The binder covers a face of acylphosphatase formed by two helices and the neighbouring strands, where charged side chains lie among nonpolar patches.

Target sequence: MADQSADRPAPSRGCTTGRLLRVSGRVQGVFFRASTQSEAEDLSLTGWVRNTDQGDVEVLIGGQGPAVDALIRWCHRGPEKARVDHVDERGATDEELASLPASGFEIRR

The binder is an antibody Fv, numbered sequentially along each chain, and starts as: VH: EVQLVESGGGLVQPGGSLRLSCAASGFTYNVPNMNWVRQAPGKGLEWVSYIYLDSDDTYYADSVKGRFTISRDNAKNSLYLQMNSLRAEDTAVYYCARPDSEDPTSIIPGPMDYWGQGTLVTVSS VL: DIVMTQSPLSLPVTPGEPASISCRSSQSGKKKTLTGVNDWYLQKPGQSPQLLIYLVSNRASGVPDRFSGSGSGTDFTLKISRVEAEDVGVYYCMQLGYSITFGQGTRLEIK

Predicted complex (target, then binder):
Amino acid sequence: MADQSADRPAPSRGCTTGRLLRVSGRVQGVFFRASTQSEAEDLSLTGWVRNTDQGDVEVLIGGQGPAVDALIRWCHRGPEKARVDHVDERGATDEELASLPASGFEIRR
Amino acid sequence: EVQLVESGGGLVQPGGSLRLSCAASGFTYNVPNMNWVRQAPGKGLEWVSYIYLDSDDTYYADSVKGRFTISRDNAKNSLYLQMNSLRAEDTAVYYCARPDSEDPTSIIPGPMDYWGQGTLVTVSS
Amino acid sequence: DIVMTQSPLSLPVTPGEPASISCRSSQSGKKKTLTGVNDWYLQKPGQSPQLLIYLVSNRASGVPDRFSGSGSGTDFTLKISRVEAEDVGVYYCMQLGYSITFGQGTRLEIK
Repeated sequence: MADQSADRPAPSRGCTTGRLLRVSGRVQGVFFRASTQSEAEDLSLTGWVRNTDQGDVEVLIGGQGPAVDALIRWCHRGPEKARVDHVDERGATDEELASLPASGFEIRR
Repeated sequence: EVQLVESGGGLVQPGGSLRLSCAASGFTYNVPNMNWVRQAPGKGLEWVSYIYLDSDDTYYADSVKGRFTISRDNAKNSLYLQMNSLRAEDTAVYYCARPDSEDPTSIIPGPMDYWGQGTLVTVSS
Repeated sequence: DIVMTQSPLSLPVTPGEPASISCRSSQSGKKKTLTGVNDWYLQKPGQSPQLLIYLVSNRASGVPDRFSGSGSGTDFTLKISRVEAEDVGVYYCMQLGYSITFGQGTRLEIK
């Protein structure tokens, strides 16, 4: 049975959610990656954020579902100087889940 | 016309079980998750559970963990809540809820744009 | 856990006058997991809840522009520029973080 921990808001046993986002708009050169890292760390999420050659920001997020959703919702706004046009999301693949950092949220190239 | 319809509520004794259903219709696009939210008579809203529809990841409020199980059948556009070991404090109207999907370019997880009418669960000896 | 505290809990308003509802969140030992993920819901008498404001300040479809949301950090506000009779009901703030948490509700009534 996949659920959160039975006795407190700590991460559920066996319930780590992974989501991959592609954020488009005016999202590069506006501190998006640094801001995402800061928000993710405040939510105790692991993963990474990077700029793509196509001008998007890509984010791999791992952690507790509600906290993951909170970061996804933040990505629809982005930092103040960003203009977010849309956020595509999907479940992370098994390979992506395995590649999540053990802790912390990384900025990648 | 979009619609969420809950069913399966009723009177049950403490320690009993009940299974709620939520049928969704008229929605054009899938959403990442769906939710159960409850409201005890005369009280405020309390989130109960949600499920990611593409990965089956599930999450529960502390008050129901280990007793309630959320599930779904995407082919039937249906969401379920299996409630076991029911207690008097589980008495409430239970709503299913989901985000808006009419803008497929910006579906935000967690907003509960659409709510069903609710189904009443009464747990009483 | 996040605690969502609404103020006031009861809000009698003369029609045509403005109204303001505040929502403050706290998280034991944590600071701002609350960065712009606040929503507002209205439950009119006898009805299911309805979304009013999402992501702090965005109006949901069909919501009149007399409703506005604002805030940052742990403090969020819903304002109604001119209250109408149809605005009667209970207003809930909601926040997404380690869990999904609603405030205790603000009952808006016409006096």

Binder residues are marked heavy or light; all others belong to the target. At the centre of the site, Asp69 hydrogen-bonds with heavy Asn33, heavy Tyr50 and heavy Tyr52, while both chains surround Arg73. All structures and outcomes here are computed predictions, so real binding may differ.

## Variant 1

Problem: Heavy Tyr52 rests against Thr17 and hydrogen-bonds to Asp69, while light Asp39 forms a salt bridge with Arg73. What does heavy Y52L + light D39N do?

Solution: It ranks far lower than the start, which remains the running best. No reliable pose emerges. Leucine lacks the hydroxyl and asparagine the charge, so both central contacts probably suffer.

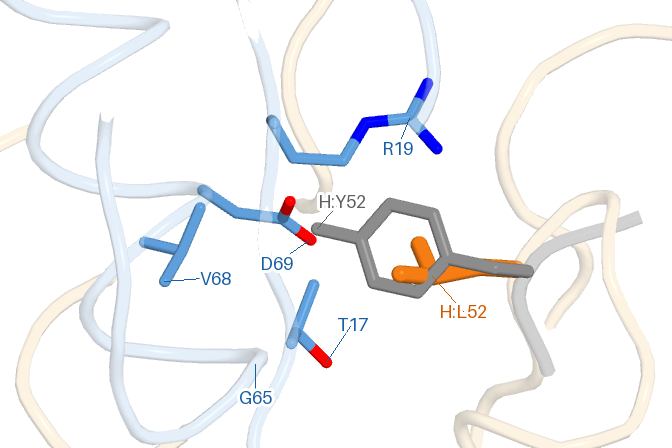
Heavy Y52L overlaid on the earlier pose, with the old side chain gray, the new one orange, and target residues including Thr17 and Asp69 blue. Here and below, any dashes link polar atoms that lie close in one sampled model; the description keeps to bonds found in a majority of the models.

## Variant 2

Problem: Heavy Pro109 nestles against Asp69, Ile72 and Arg73, its backbone bonding to Arg73. Light Gly97 shares a backbone hydrogen bond with Ala67. How does heavy P109G + light G97L fare?

Solution: Predicted binding is reduced, and the binder's placement is uncertain. Glycine may loosen the heavy loop and sacrifice packing, or leucine may crowd a close backbone approach.

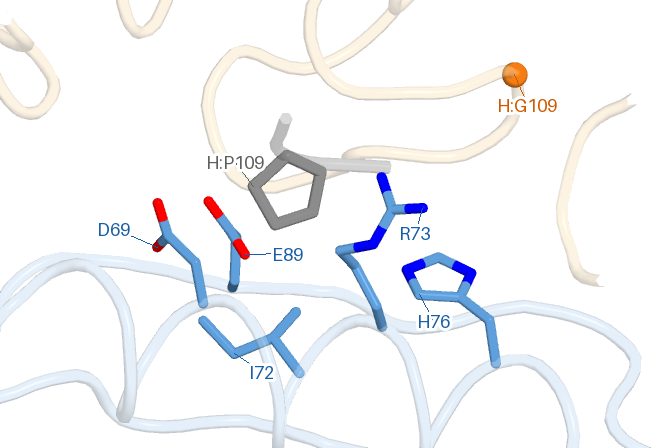
Heavy P109G overlaid on the earlier pose near Asp69, Ile72 and Arg73.

## Variant 3

Problem: Heavy Tyr52 bonds to Asp69, and heavy Tyr59 lies along Gln64, Gly65 and Pro66, hydrogen-bonding to the Gly65 backbone. What follows from heavy Y52T + heavy Y59Q?

Solution: The variant comes out far behind in the prediction. Its contacts are unresolved, but smaller polar side chains presumably cannot replace the two broad rings.

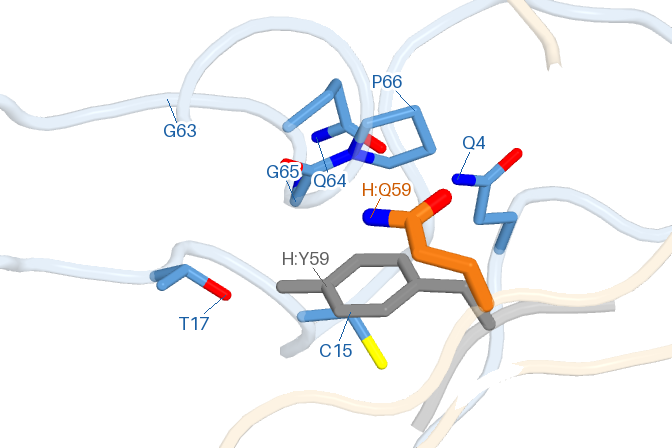
Heavy Y59Q overlaid on the earlier pose beside Gln64, Gly65 and Pro66.

## Variant 4

Problem: Heavy Pro32 only grazes Arg19 and Glu89, whereas heavy Tyr59 covers Gln64 through Pro66. Where does heavy P32T + heavy Y59H rank?

Solution: It ranks lower, without a dependable pose. Histidine keeps a ring but may fall short of the Gly65 backbone, and losing proline could also relax the first heavy loop.

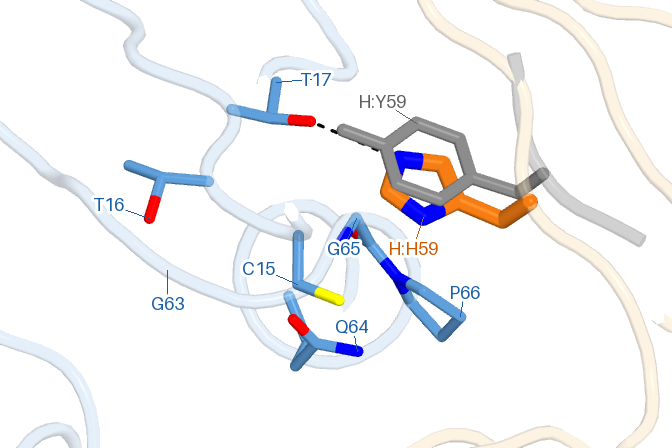
Heavy Y59H with Gln64, Gly65 and Pro66.

## Variant 5

Problem: Heavy Tyr59 bonds to the Gly65 backbone, and light Gly36 brushes Arg77. What is expected of heavy Y59G + light G36E?

Solution: The pair is predicted to weaken binding greatly, and no clear arrangement is found. Removing the whole ring is a plausible cause, though the light loop may also need glycine's flexibility.

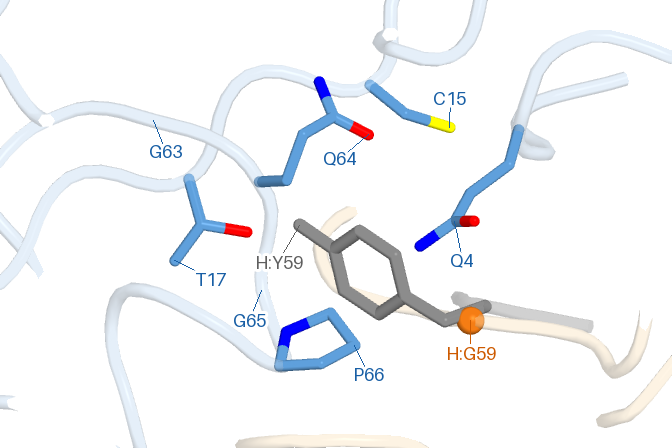
Heavy Y59G overlaid on the earlier pose near Gln64, Gly65 and Pro66.

## Variant 6

Problem: Heavy Gly110 makes only slight contact with Arg73. What happens with heavy G110S alone?

Solution: It ranks lower than the running best, and its position on the target is unclear. This loop site may need a backbone shape that favors glycine, or may lack room for a side chain.

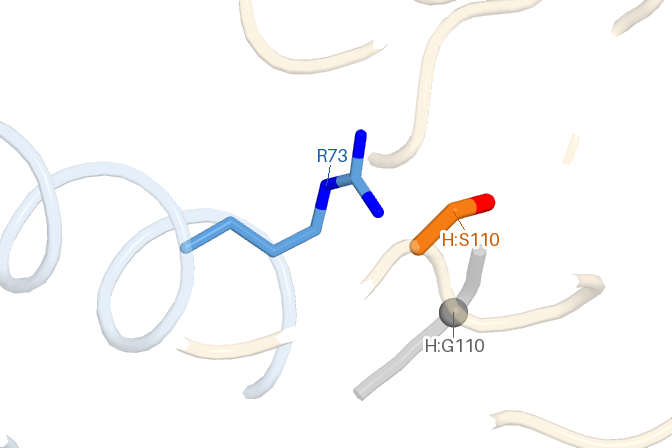
Heavy G110S overlaid on the earlier pose beside Arg73.

## Variant 7

Problem: Light Asp39 pairs with Arg73, while light Tyr98 leans on Leu43 and hydrogen-bonds to Ser44. How does light D39N + light Y98R compare?

Solution: Predicted binding is sharply reduced, with no trustworthy contacts to inspect. Both variants containing light D39N fall far behind, suggesting that the charge matters, but neither isolates it. Arginine may also suit nonpolar Leu43 poorly.

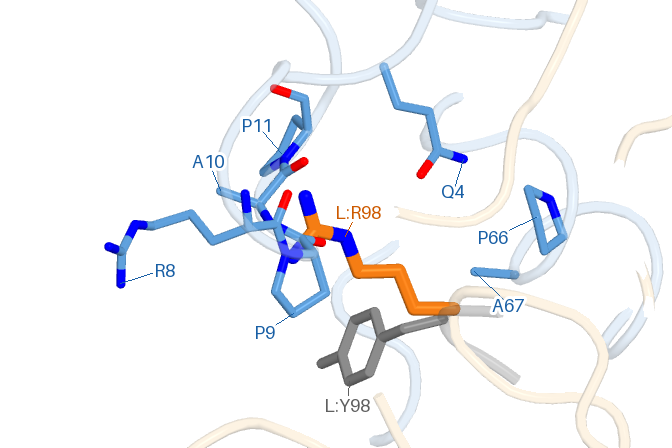
Light Y98R overlaid on the earlier pose, with Pro66 and Ala67 among the target residues.

## Variant 8

Problem: Heavy Met112 has no consistent target contact, and light Thr33 sits against Leu43. What comes of heavy M112F + light T33K?

Solution: This variant ranks far lower and cannot be placed reliably. Phenylalanine might disturb packing within the antibody, although this pair alone cannot separate the two mutations.

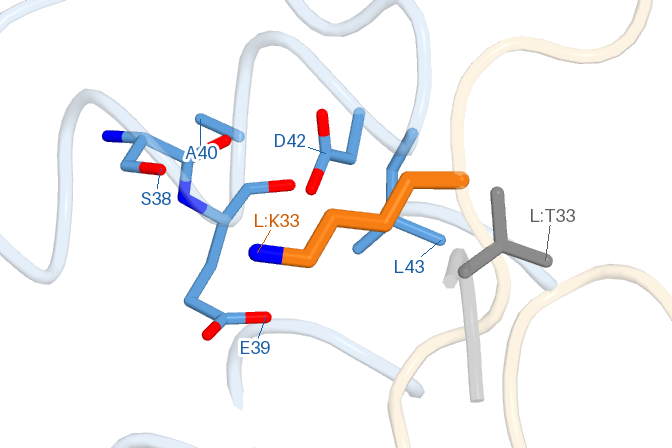
Light T33K overlaid on the earlier pose near Glu39, Asp42 and Leu43.

## Variant 9

Problem: Heavy Tyr52 contacts Thr17 and Asp69, while heavy Asp54 has no stable partner on the target. What does heavy Y52W + heavy D54E change?

Solution: Predicted binding is essentially unchanged, so the start remains the running best. Heavy Trp52 lies against Arg19 and Asp69 without the former hydrogen bond, and heavy Glu54 forms a salt bridge with Arg19. Heavy Thr105 gains a backbone bond to Glu89, and light Lys32 meets Asp42. The gains may simply offset the losses.

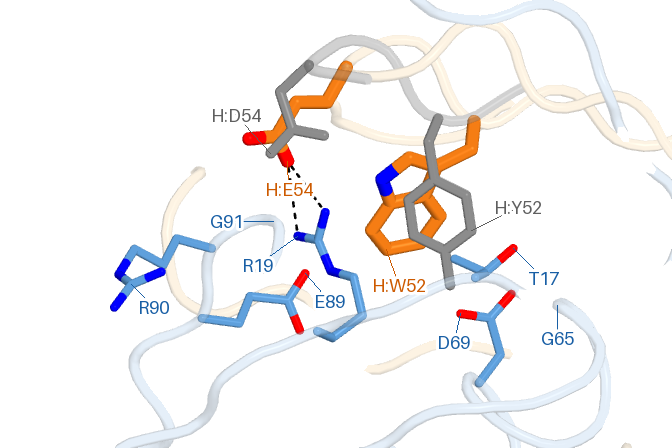
Heavy Y52W + heavy D54E with Thr17, Arg19 and Asp69.

## Variant 10

Problem: Light Thr33 touches Leu43, and light Val37 rests on Arg73. How does light T33K + light V37L fare?

Solution: It ranks higher and becomes the running best. Light Leu37 reaches Trp74 and bonds to Arg73 through its backbone, while light Lys33 merely skims Asp42. The contacts of heavy Thr105 with Glu89 and light Lys32 with Asp42 appear here too.

The longer nonpolar side chain plausibly suits Trp74, though neither mutation is tested alone. Since light T33K is tolerated here, heavy M112F becomes the likelier liability in variant 8.

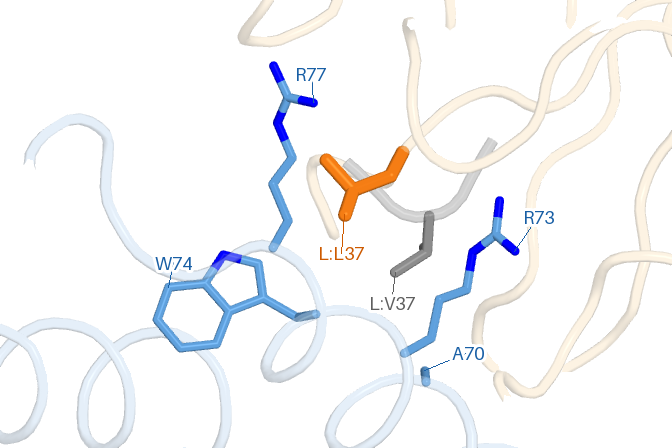
Light V37L with Ala70, Arg73, Trp74 and Arg77.

## Variant 11

Problem: Heavy Tyr59 still covers Gly65 and bonds to its backbone, and heavy Ile107 lightly contacts Ile72, His76 and Glu89. What is the effect of heavy Y59F + heavy I107D?

Solution: The prediction puts it far behind, with no settled pose. Phenylalanine lacks the bonding hydroxyl, and aspartate brings negative charge near Glu89; either could be responsible.

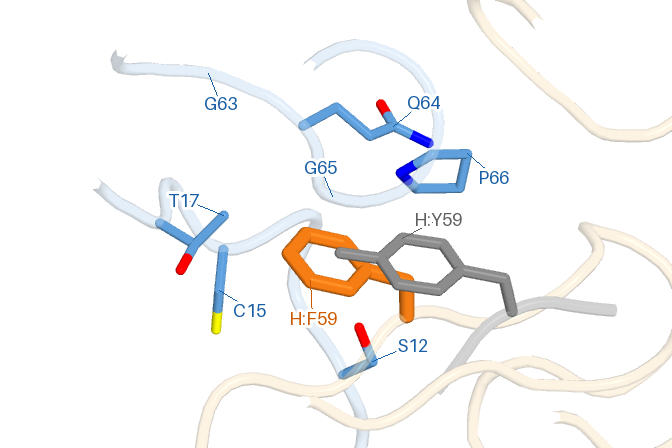
Heavy Y59F with Thr17, Gly65 and Pro66.

## Variant 12

Problem: Heavy Asn30 makes no lasting target contact, and heavy Pro111 now only grazes Arg73. Where does heavy N30S + heavy P111Q land?

Solution: Predicted binding is improved, and both mutations join the running best. Neither new residue adds a contact. Heavy Asn33 even loses its bond to Asp69, heavy Tyr50 its packing with Pro66, and heavy Tyr59 its packing with Gln64. The contacts do not explain the gain.

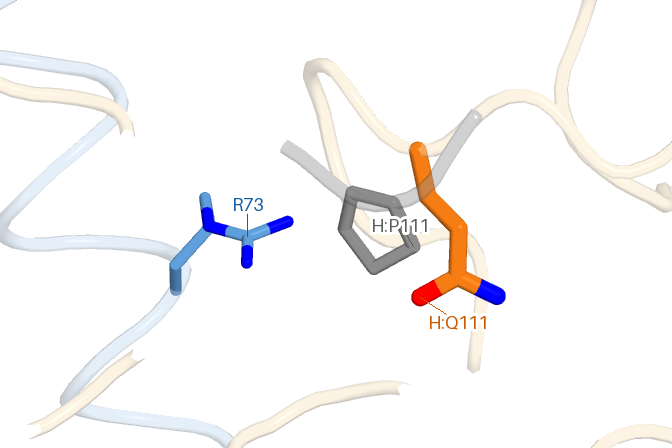
Heavy P111Q beside Arg73.

## Variant 13

Problem: Heavy Pro104 sits in the third heavy binding loop without steadily touching the target. What does heavy P104D do?

Solution: It is predicted to weaken binding. Heavy Asp104 finds no partner either, while heavy Asp103 loses a hydrogen bond to His86 and light Tyr98 its packing with Leu43. Proline probably helps hold the loop in shape.

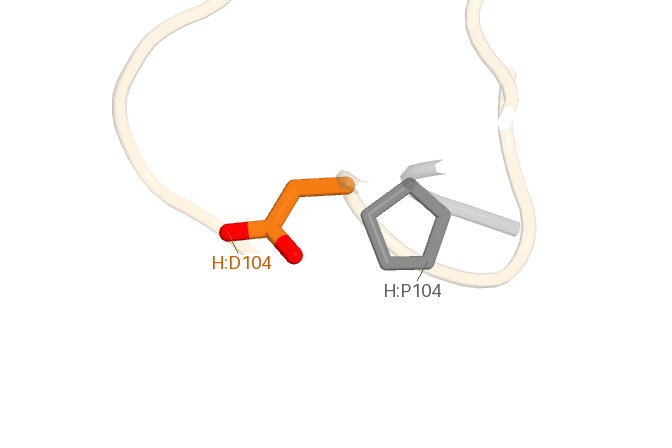
Heavy P104D, with the earlier binder overlaid on the new pose and no target residue near enough to draw.

## Variant 14

Problem: In the running best, light Lys33 now forms a salt bridge with Asp42, and light Asn38 brushes Arg73. How does light K33Y + light N38Q compare?

Solution: It ranks far lower. Neither replacement keeps a steady contact, and the binder shifts. Heavy Asn33 regains Asp69 and heavy Tyr52 settles against Thr17 and Gly65, but heavy Tyr59 loses packing with Gly65, as does light Leu96 with Asp69 and Ala70. Losing the charge pair or lengthening light Asn38 may unseat the light chain.

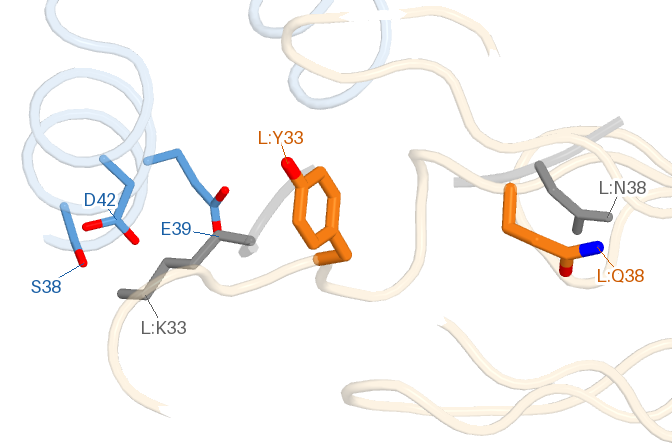
Light K33Y + light N38Q with Ser38, Glu39 and Asp42.

## Variant 15

Problem: Heavy Ser55, in the second heavy binding loop, has no regular target contact. What follows from heavy S55T?

Solution: It comes out ahead in the prediction and is carried forward. Heavy Thr55 only just reaches Arg19 and Gly91, but heavy Tyr50 gains a bond to the Gly65 backbone and packing with Pro66, and heavy Tyr52 meets Thr17. The branched side chain may steady the loop and so position these tyrosines.

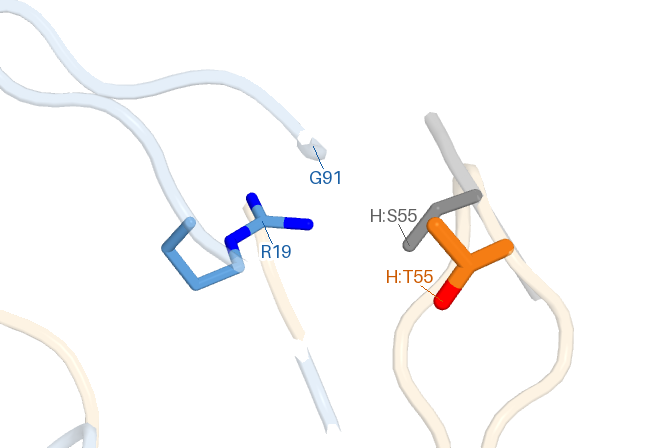
Heavy S55T with Arg19 and Gly91.

## Variant 16

Problem: Heavy Pro32 now rests against Glu89, and light Leu55 against Arg73. What is expected of heavy P32E + light L55Q?

Solution: Predicted binding is greatly reduced. Heavy Glu32 holds no contact, and light Gln55 only skims Arg73 and Arg77. Heavy Thr105 takes up contacts with His86 and Val87 as heavy Asp103 and heavy Ser106 lose theirs. Repulsion from Glu89 and poorer nonpolar packing around Arg73 are both plausible causes.

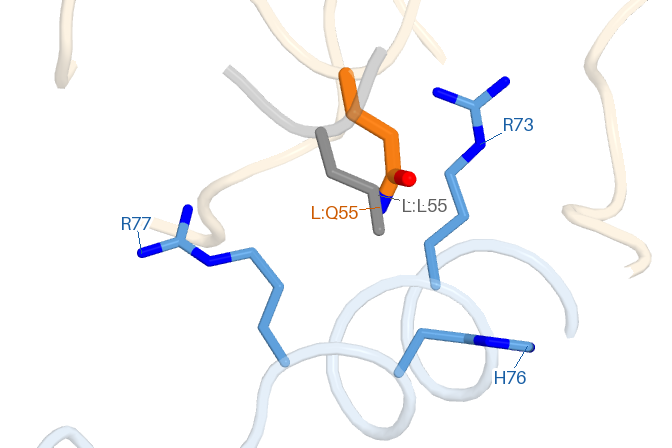
Light L55Q with Arg73, His76 and Arg77.

## What the predictions favor

The overall best is variant 15, which ranks far higher than the start and carries light T33K + light V37L + heavy N30S + heavy P111Q + heavy S55T.

Final sequence: VH: EVQLVESGGGLVQPGGSLRLSCAASGFTYSVPNMNWVRQAPGKGLEWVSYIYLDTDDTYYADSVKGRFTISRDNAKNSLYLQMNSLRAEDTAVYYCARPDSEDPTSIIPGQMDYWGQGTLVTVSS VL: DIVMTQSPLSLPVTPGEPASISCRSSQSGKKKKLTGLNDWYLQKPGQSPQLLIYLVSNRASGVPDRFSGSGSGTDFTLKISRVEAEDVGVYYCMQLGYSITFGQGTRLEIK

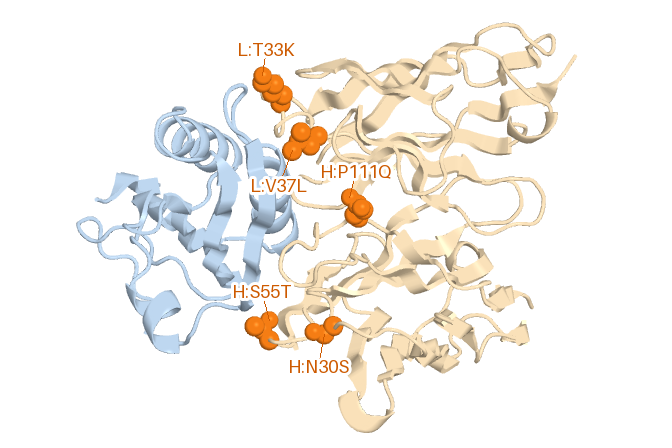
The final complex, with the target pale blue, the binder pale orange and side chains that differ from the start as orange spheres.

The predictions favor hydrogen-bond donors around Asp69, supplied by heavy Asn33, heavy Tyr50 and heavy Tyr52. With heavy Tyr59, these tyrosines also lay rings and hydroxyls over Gly65 and Pro66. Arg73 is best matched by a negative charge, light Asp39, amid nonpolar side chains: heavy Ile108, heavy Pro109, light Leu55 and light Leu96.

Around this centre, the favored design sets light Leu37 against Trp74, light Tyr98 against Leu43 and the backbone of light Gly97 against Ala67. On the strands, heavy Asp54 pairs with Arg19, and heavy Asp103 and heavy Ser106 hydrogen-bond to His86 and Val87, respectively.

The predictions disfavor replacing heavy Pro104 with aspartate or heavy Gly110 with serine, although neither makes much contact. On the less certain evidence of paired mutations, they also argue against shrinking the central tyrosines, neutralizing light Asp39, making light Leu55 polar or placing acids near Glu89. They favor keeping the contacts around Asp69 and Arg73 while making modest changes in the surrounding loops.